Q: A tryptophan stands out on one helical face of an RRXRR domain-containing protein from Clostridia. What does a minibinder need to fit that face?

The target, possibly a single domain of the protein: MKTLKLRFLAAEIELHWWFIRRQRRKGNALLKAGIPRSSPKINKLNRRYSSRCAKVINAQKKYEHVLPLTRG

The starting binder, our first template: MSAEQARELYERFGAAESDEERRRIVREGVEALPEESIEEVQRELKRLANSDVEPGFALELYALFAQYARKRRLRRAAEAQ

Computed backbone of the complex, before any changes:
């Protein structure tokens, strides 16, 4: 059970990193195109990006909690 | 000075122009730190992420730092065995 739980969490973490990189690339492309940082489109992307970063952090905490001898 | 090291990583991370450069900055930064400093720098990066100053980059840096710090910790535990 622990090995399967760890593999599921690792997969979840990798999925979140994929979204993080995608959201960053989208935001950077909009800024290069001249969209202001204060625009609703940029604000929406920043919220999604920050939410994904928080999800990675939470998943990492769960992963470390399952590891019996490691707490970071 | 753990706060200075965390701030230096934050500034280099924010200045990077590619995902590869960002990963390299964090990987090398973790590997250069003394073992006793890792948790302190990690805590300082968490504080930066909670400060609301551009929280997205600070959160990403913290998450990536924690990932490399865990890998180093696990690798060292295996070598000590």
């Amino acid at each position: 059970m622990k090995t399967l739980k760890l593999r599921f969490l690792a997969a979840e973490i990798e999925l979140h990193w994929w979204f993080i990189r995608r959201q960053r690339r989208k935001g950077n492309a909009l800024l290069k195109a001249g969209i202001p940082r204060s625009s609703p489109k940029i604000n929406k992307l920043n919220r999604r990006y920050s939410s994904r970063c928080a999800k990675v952090i939470n998943a990492q905490k769960k992963y470390e909690h399952v590891l019996p001898l490691t707490r970071g | 000075m753990s706060a200075e090291q965390a701030r230096e990583l934050y500034e280099r991370f924010g200045a990077a122009e590619s995902d590869e450069e960002r990963r390299r900055i964090v990987r090398e930064g973790v590997e250069a730190l003394p073992e006793e400093s890792i948790e302190e720098v990690q805590r300082e990066l968490k504080r930066l992420a909670n400060s609301d100053v551009e929280p997205g980059f600070a959160l990403e840096l913290y998450a990536l730092f924690a990932q490399y710090a865990r890998k180093r910790r696990l690798r060292r535990a295996a070598e000590a065995q």

A: Mutants of the binder offer clues. All structures and shifts in binding described here are predictions rather than measurements.

Q: What does Leu59Phe/Arg73Val do?

A: Binder Leu59 rests on target Ser50 and Cys53, and binder Arg73 forms a salt bridge with target Glu64. The mutant ranks lower than the template. Phenylalanine keeps leucine's partners, while valine finds no lasting contact. Losing the charge pair may be the cost, although binder Glu54 gains a bridge to target Arg37.

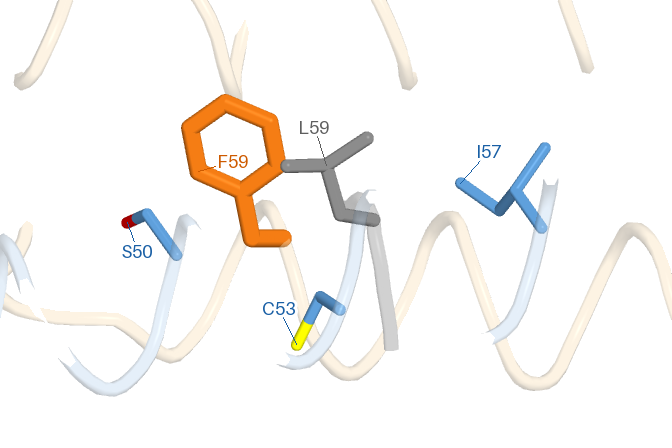
Leu59Phe beside target Ser50, Cys53 and Ile57, with the old side chain gray, the new one orange and target residues blue. The close-ups each come from a single predicted structure, whose polar contacts are dashed; the text follows the consensus of the predictions, so the two can differ.

Q: And Gln42His/Glu60Asp?

A: Binder Gln42 has no stable partner, whereas Glu60 lies against target Trp17 and Ile20, pairs with Arg24 and hydrogen-bonds to Tyr49. The modelled interaction gets much weaker, and the binder cannot be placed reliably. Aspartate may be too short to reach those partners.

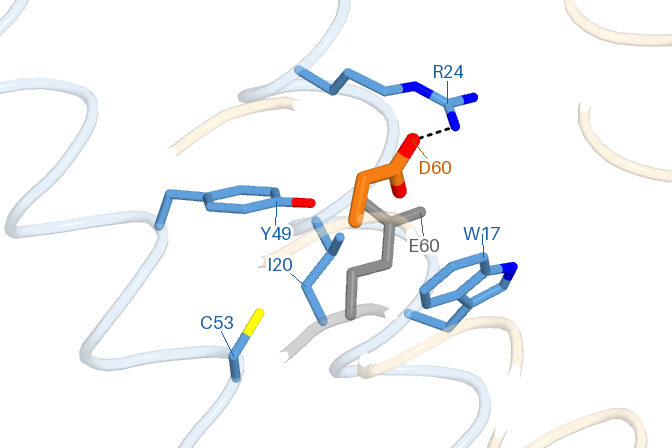
Glu60Asp among target Trp17, Ile20, Arg24 and Tyr49.

Q: How does Gly56Ile/Gln67Ile fare?

A: The backbone of binder Gly56, in a loop, hydrogen-bonds to target Tyr49, and binder Gln67 hydrogen-bonds to target Trp17. These changes are expected to reduce affinity. The mutant's placement is uncertain, so contacts cannot explain why.

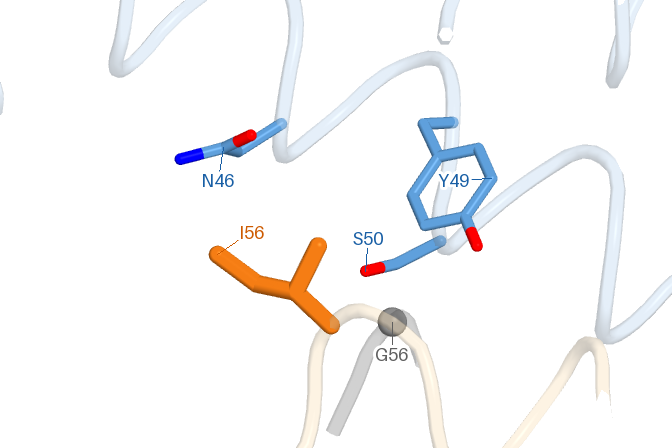
Gly56Ile, overlaid on the template's pose, near target Asn46, Tyr49 and Ser50.

Q: What about Gly56Phe/Arg70Ser?

A: Binder Gly56 offers only that backbone bond, while Arg70 leans on target Tyr63 and pairs with Glu64. The modelled interaction gets much stronger, and this mutant becomes the template. The new ring nestles among target Arg24, Gly27, Leu31, Ile42, Leu45, Asn46 and Tyr49, and its backbone bonds to Asn46 and Tyr49. Nearby, binder Glu54 bridges to target Arg37, binder Pro55 meets target Asn46, and the backbone of binder Phe57 bonds to target Tyr49. The serine hydrogen-bonds to target Glu64. Filling a largely nonpolar pocket plausibly explains the gain, though neither change appears alone.

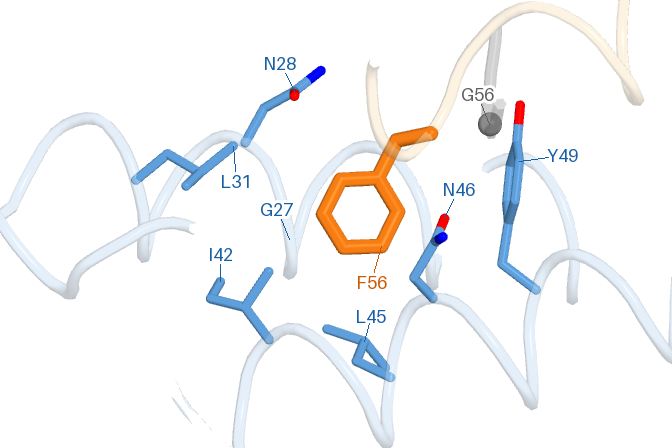
Gly56Phe, with the old binder overlaid on the new pose, among target Leu31, Ile42, Leu45 and Tyr49.

Q: What happens with Asp19Glu/Ala63Gly?

A: Binder Asp19 touches target Arg21 and forms salt bridges with Arg24 and Arg25; binder Ala63 sits against target Trp17 and Ile57. The mutant ranks far lower, with no dependable bound arrangement. Glycine may remove useful packing and loosen the helix, and the longer acid may fit less well.

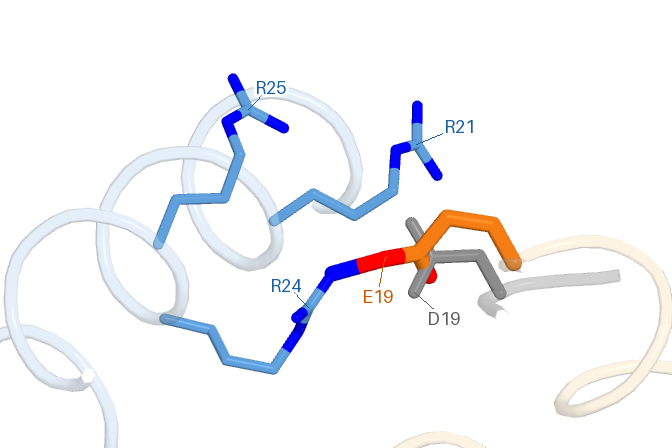
Asp19Glu facing target Arg21, Arg24 and Arg25.

Q: And with Asp19Ser/Gln67Tyr?

A: Binder Asp19 engages that arginine cluster, and Gln67 contacts target Trp17 and Gln60. The modelled interaction gets weaker. Serine touches target Arg21 and hydrogen-bonds to Arg24 but cannot form salt bridges. Tyrosine lies against target Ile13, Trp17 and Gln60, while binder Glu60 and Ala63 lose contact with that tryptophan. Either lost charge or rearranged packing could be responsible.

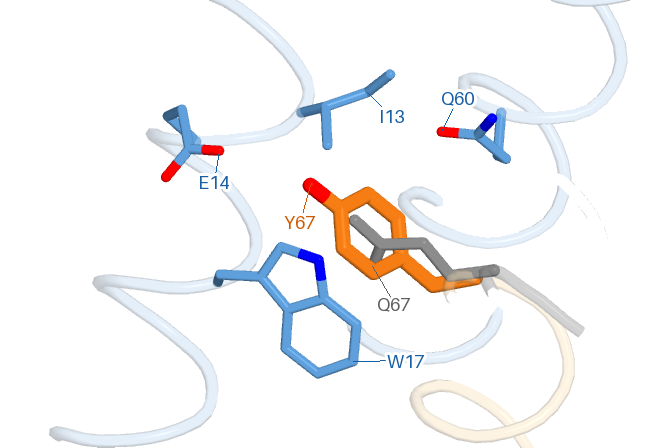
Gln67Tyr beside target Ile13, Glu14, Trp17 and Gln60.

Q: Where does Phe56Ala/Tyr62Asp rank?

A: Binder Phe56 occupies the pocket, and Tyr62 rests on target Ile57. This mutant ranks far below the template. Alanine reaches only target Asn46 and Tyr49, and neighboring loop contacts disappear. Aspartate still touches target Ile57. An emptied pocket and a charge beside a nonpolar residue are both likely penalties.

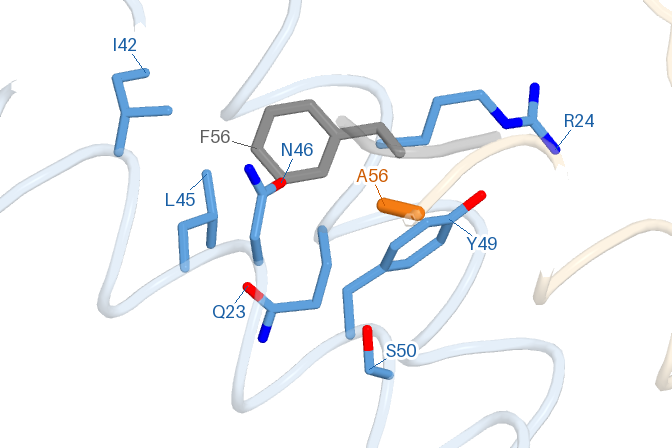
Phe56Ala near target Ile42, Leu45, Asn46 and Tyr49.

Q: What is predicted for Asp19Arg/Leu59Ile?

A: Binder Asp19 pairs with the target arginines, and Leu59 covers target Ser50 and Cys53. The changes are expected to reduce affinity sharply. Isoleucine keeps leucine's partners and adds target Tyr49, but the new arginine forfeits the salt bridges and sits near target Arg21. Attraction probably gives way to repulsion.

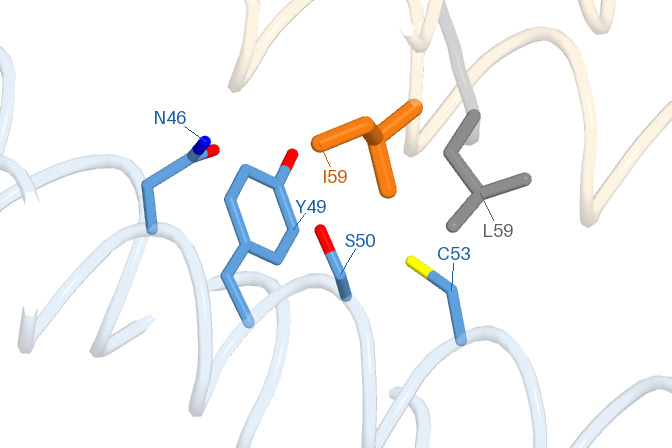
Leu59Ile beside target Tyr49, Ser50 and Cys53.

Q: How about Phe56Tyr/Gln81Met?

A: Binder Phe56 reaches target Leu31, Ile42 and Leu45, while the terminal Gln81 has no regular partner. The modelled interaction gets much weaker. Tyrosine hydrogen-bonds to target Asn46 and touches Gly27 and Tyr49 but misses those nonpolar residues; methionine only grazes target Arg71. The pocket may not accommodate a hydroxyl, which is costly to bury.

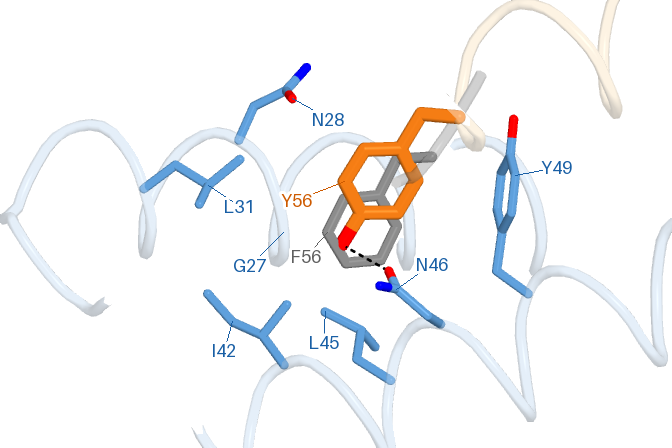
Phe56Tyr with target Gly27, Leu31, Ile42, Asn46 and Tyr49.

Q: What does Gln67Tyr/Leu74Ala do?

A: Binder Gln67 bonds to target Trp17 and touches Gln60; binder Leu74 lies against target Glu64, Leu67 and Leu69. The mutant ranks lower. Tyrosine here contacts only target Gln60, and alanine just brushes target Leu67. Binder Glu60 also parts from target Trp17, and binder Glu54 from target Arg37. Several small losses may add up.

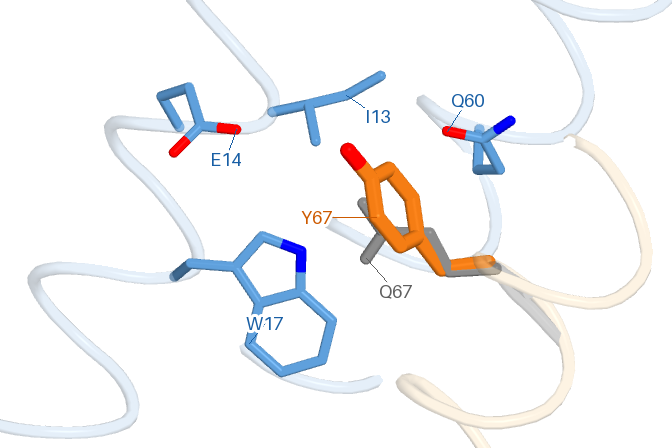
Gln67Tyr shown with target Trp17 and Gln60.

Q: And Asp19Tyr/Gln81Met?

A: Binder Asp19 bridges to target Arg24 and Arg25, while binder Gln81 makes no lasting contact. This pair is expected to reduce affinity. Tyrosine rests on target Arg21 and hydrogen-bonds to it, and methionine stays unengaged. A neutral residue seems an incomplete substitute for the acid.

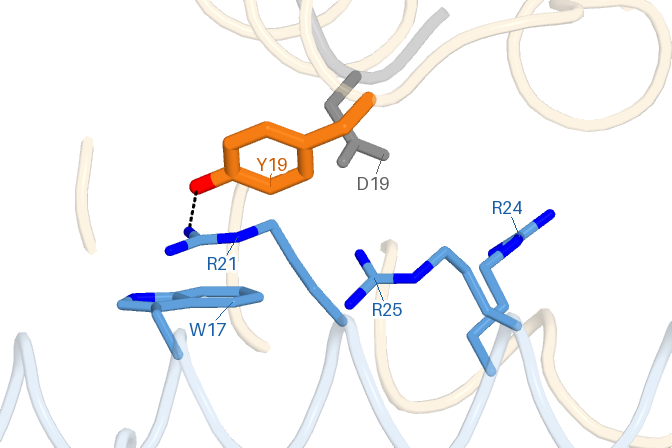
Asp19Tyr near target Arg21, Arg24 and Arg25.

Q: What comes of Phe56His/Leu59Ile?

A: Binder Phe56 fills the pocket, with Leu59 nearby on target Ser50 and Cys53. The modelled interaction gets weaker. Isoleucine preserves leucine's contacts, but histidine touches only target Tyr49. Its smaller, more polar ring probably suits the pocket poorly.

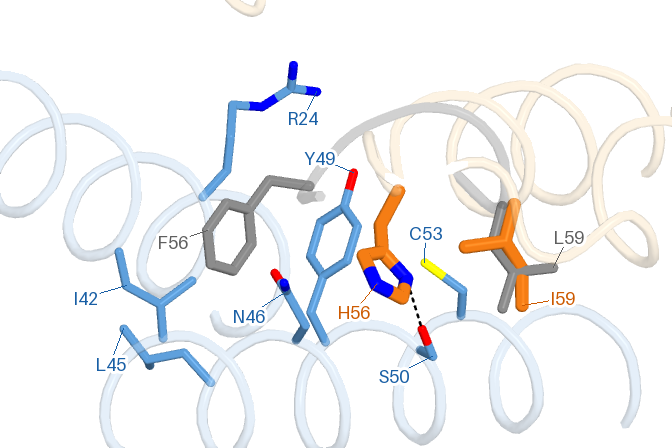
Phe56His/Leu59Ile with target Leu45, Tyr49, Ser50 and Cys53.

Q: How does Ala63Gly/Arg73Glu compare?

A: Binder Ala63 meets target Trp17 and Ile57, and binder Arg73 pairs with target Glu64. The mutant ranks much lower, and no trustworthy complex emerges. Glycine may again destabilize the helix, while the glutamate could repel target Glu64.

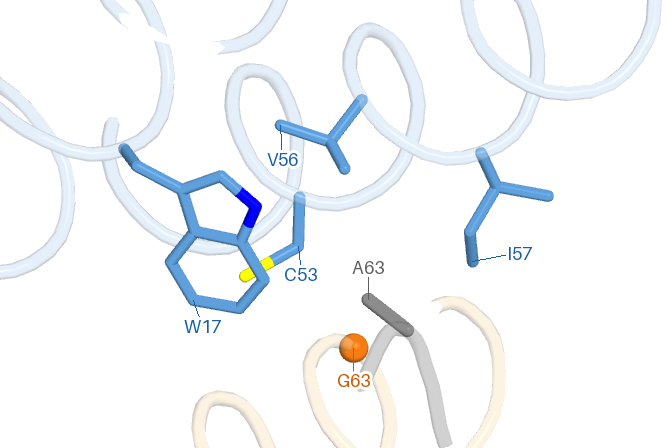
Ala63Gly near target Trp17, Cys53, Val56 and Ile57.

Q: What about Phe57Trp/Glu60Trp?

A: Binder Phe57 bonds through its backbone to target Tyr49; binder Glu60 engages target Trp17, Ile20, Arg24 and Tyr49. The changes are expected to reduce affinity greatly. Binder Trp57 holds no steady partner. Binder Trp60 touches target Arg24 and makes a backbone bond to Tyr49, but the salt bridge is gone, as is that between binder Asp19 and target Arg25. Uncharged bulk probably disrupts this charged patch.

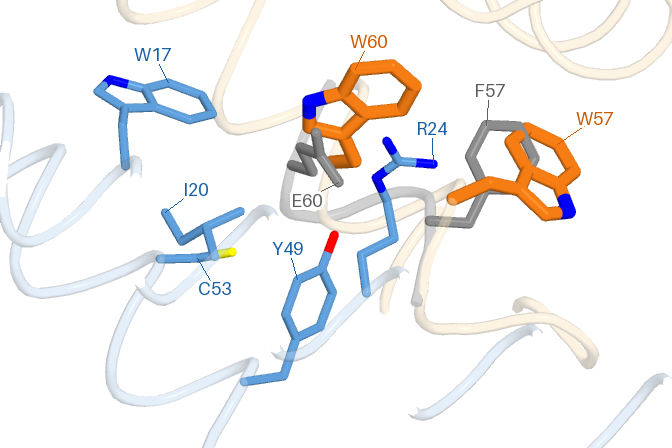
Phe57Trp/Glu60Trp with target Trp17, Ile20, Arg24 and Tyr49.

Q: And Ala63Met/Gln67Thr?

A: Binder Ala63 contacts target Trp17 and Ile57, and binder Gln67 contacts target Trp17 and Gln60. The modelled interaction gets far weaker, leaving the binder's position unresolved. Methionine may crowd a tight space, and threonine is a poor helix former, but there are no reliable contacts to confirm either idea.

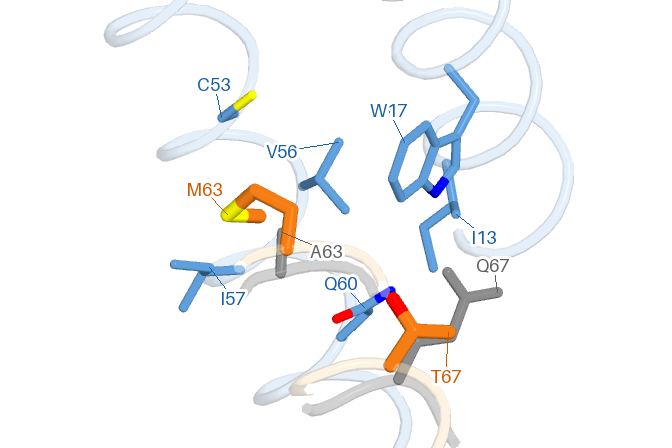
Ala63Met/Gln67Thr near target Trp17, Ile57 and Gln60.

Q: What happens with Phe57Gly/Gln67Arg?

A: Binder Phe57 contributes only its backbone bond to target Tyr49, while binder Gln67 bonds to target Trp17 and touches Gln60. The pair is expected to enhance affinity, and the mutant becomes the template. Arginine stays against target Gln60 and forms a salt bridge with Glu14, and the backbone of binder Ala63 bonds to target Gln60. Glycine only skims target Tyr49, to which binder Phe56 loses its backbone bond. The new charge pair is a plausible cause, though a more flexible loop may contribute.

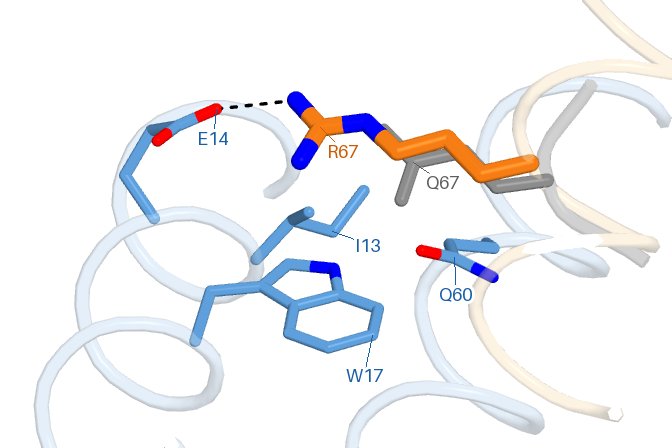
Gln67Arg beside target Ile13, Glu14, Trp17 and Gln60.

Q: Which design ranks highest overall?

A: The one carrying Gly56Phe/Phe57Gly/Gln67Arg/Arg70Ser, which ranks far above the start and has a confidently predicted interface.

Its sequence: MSAEQARELYERFGAAESDEERRRIVREGVEALPEESIEEVQRELKRLANSDVEPFGALELYALFARYASKRRLRRAAEAQ

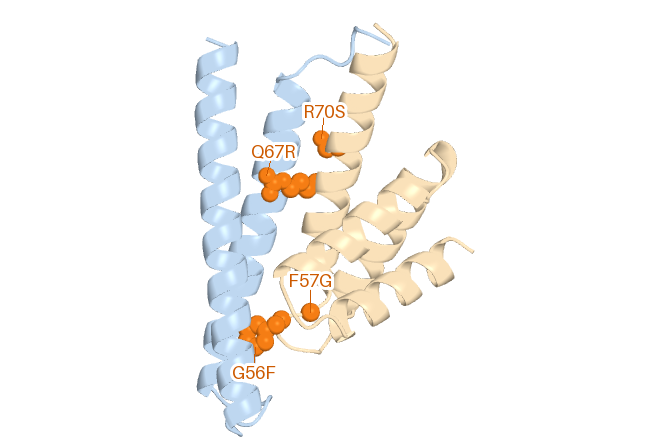
The final complex, with the target pale blue, the binder pale orange and side chains that differ from the start as orange spheres.

Q: So what does this target want from a binder?

A: Because the changes come in pairs, each position's role is an inference. The predictions favor phenylalanine at binder position 56, reaching the pocket lined by target Leu31, Ile42 and Leu45. They favor acids facing the target's arginines: binder Asp19 for target Arg24 and Arg25, and binder Glu60 for target Arg24 and Tyr49. Binder Ala63 supplies a small side chain against target Trp17, and binder Arg67 and Arg73 complement target Glu14 and Glu64. Binder Leu59, Tyr62 and Leu74 add packing, while positions 57 and 70 can be small.

On the binder, the predictions argue against small, branched or polar residues at 56, a neutral or positive residue at 19, altering the length of either acid, tryptophan at 60, glycine or methionine at 63, and giving up the positive charge at 73.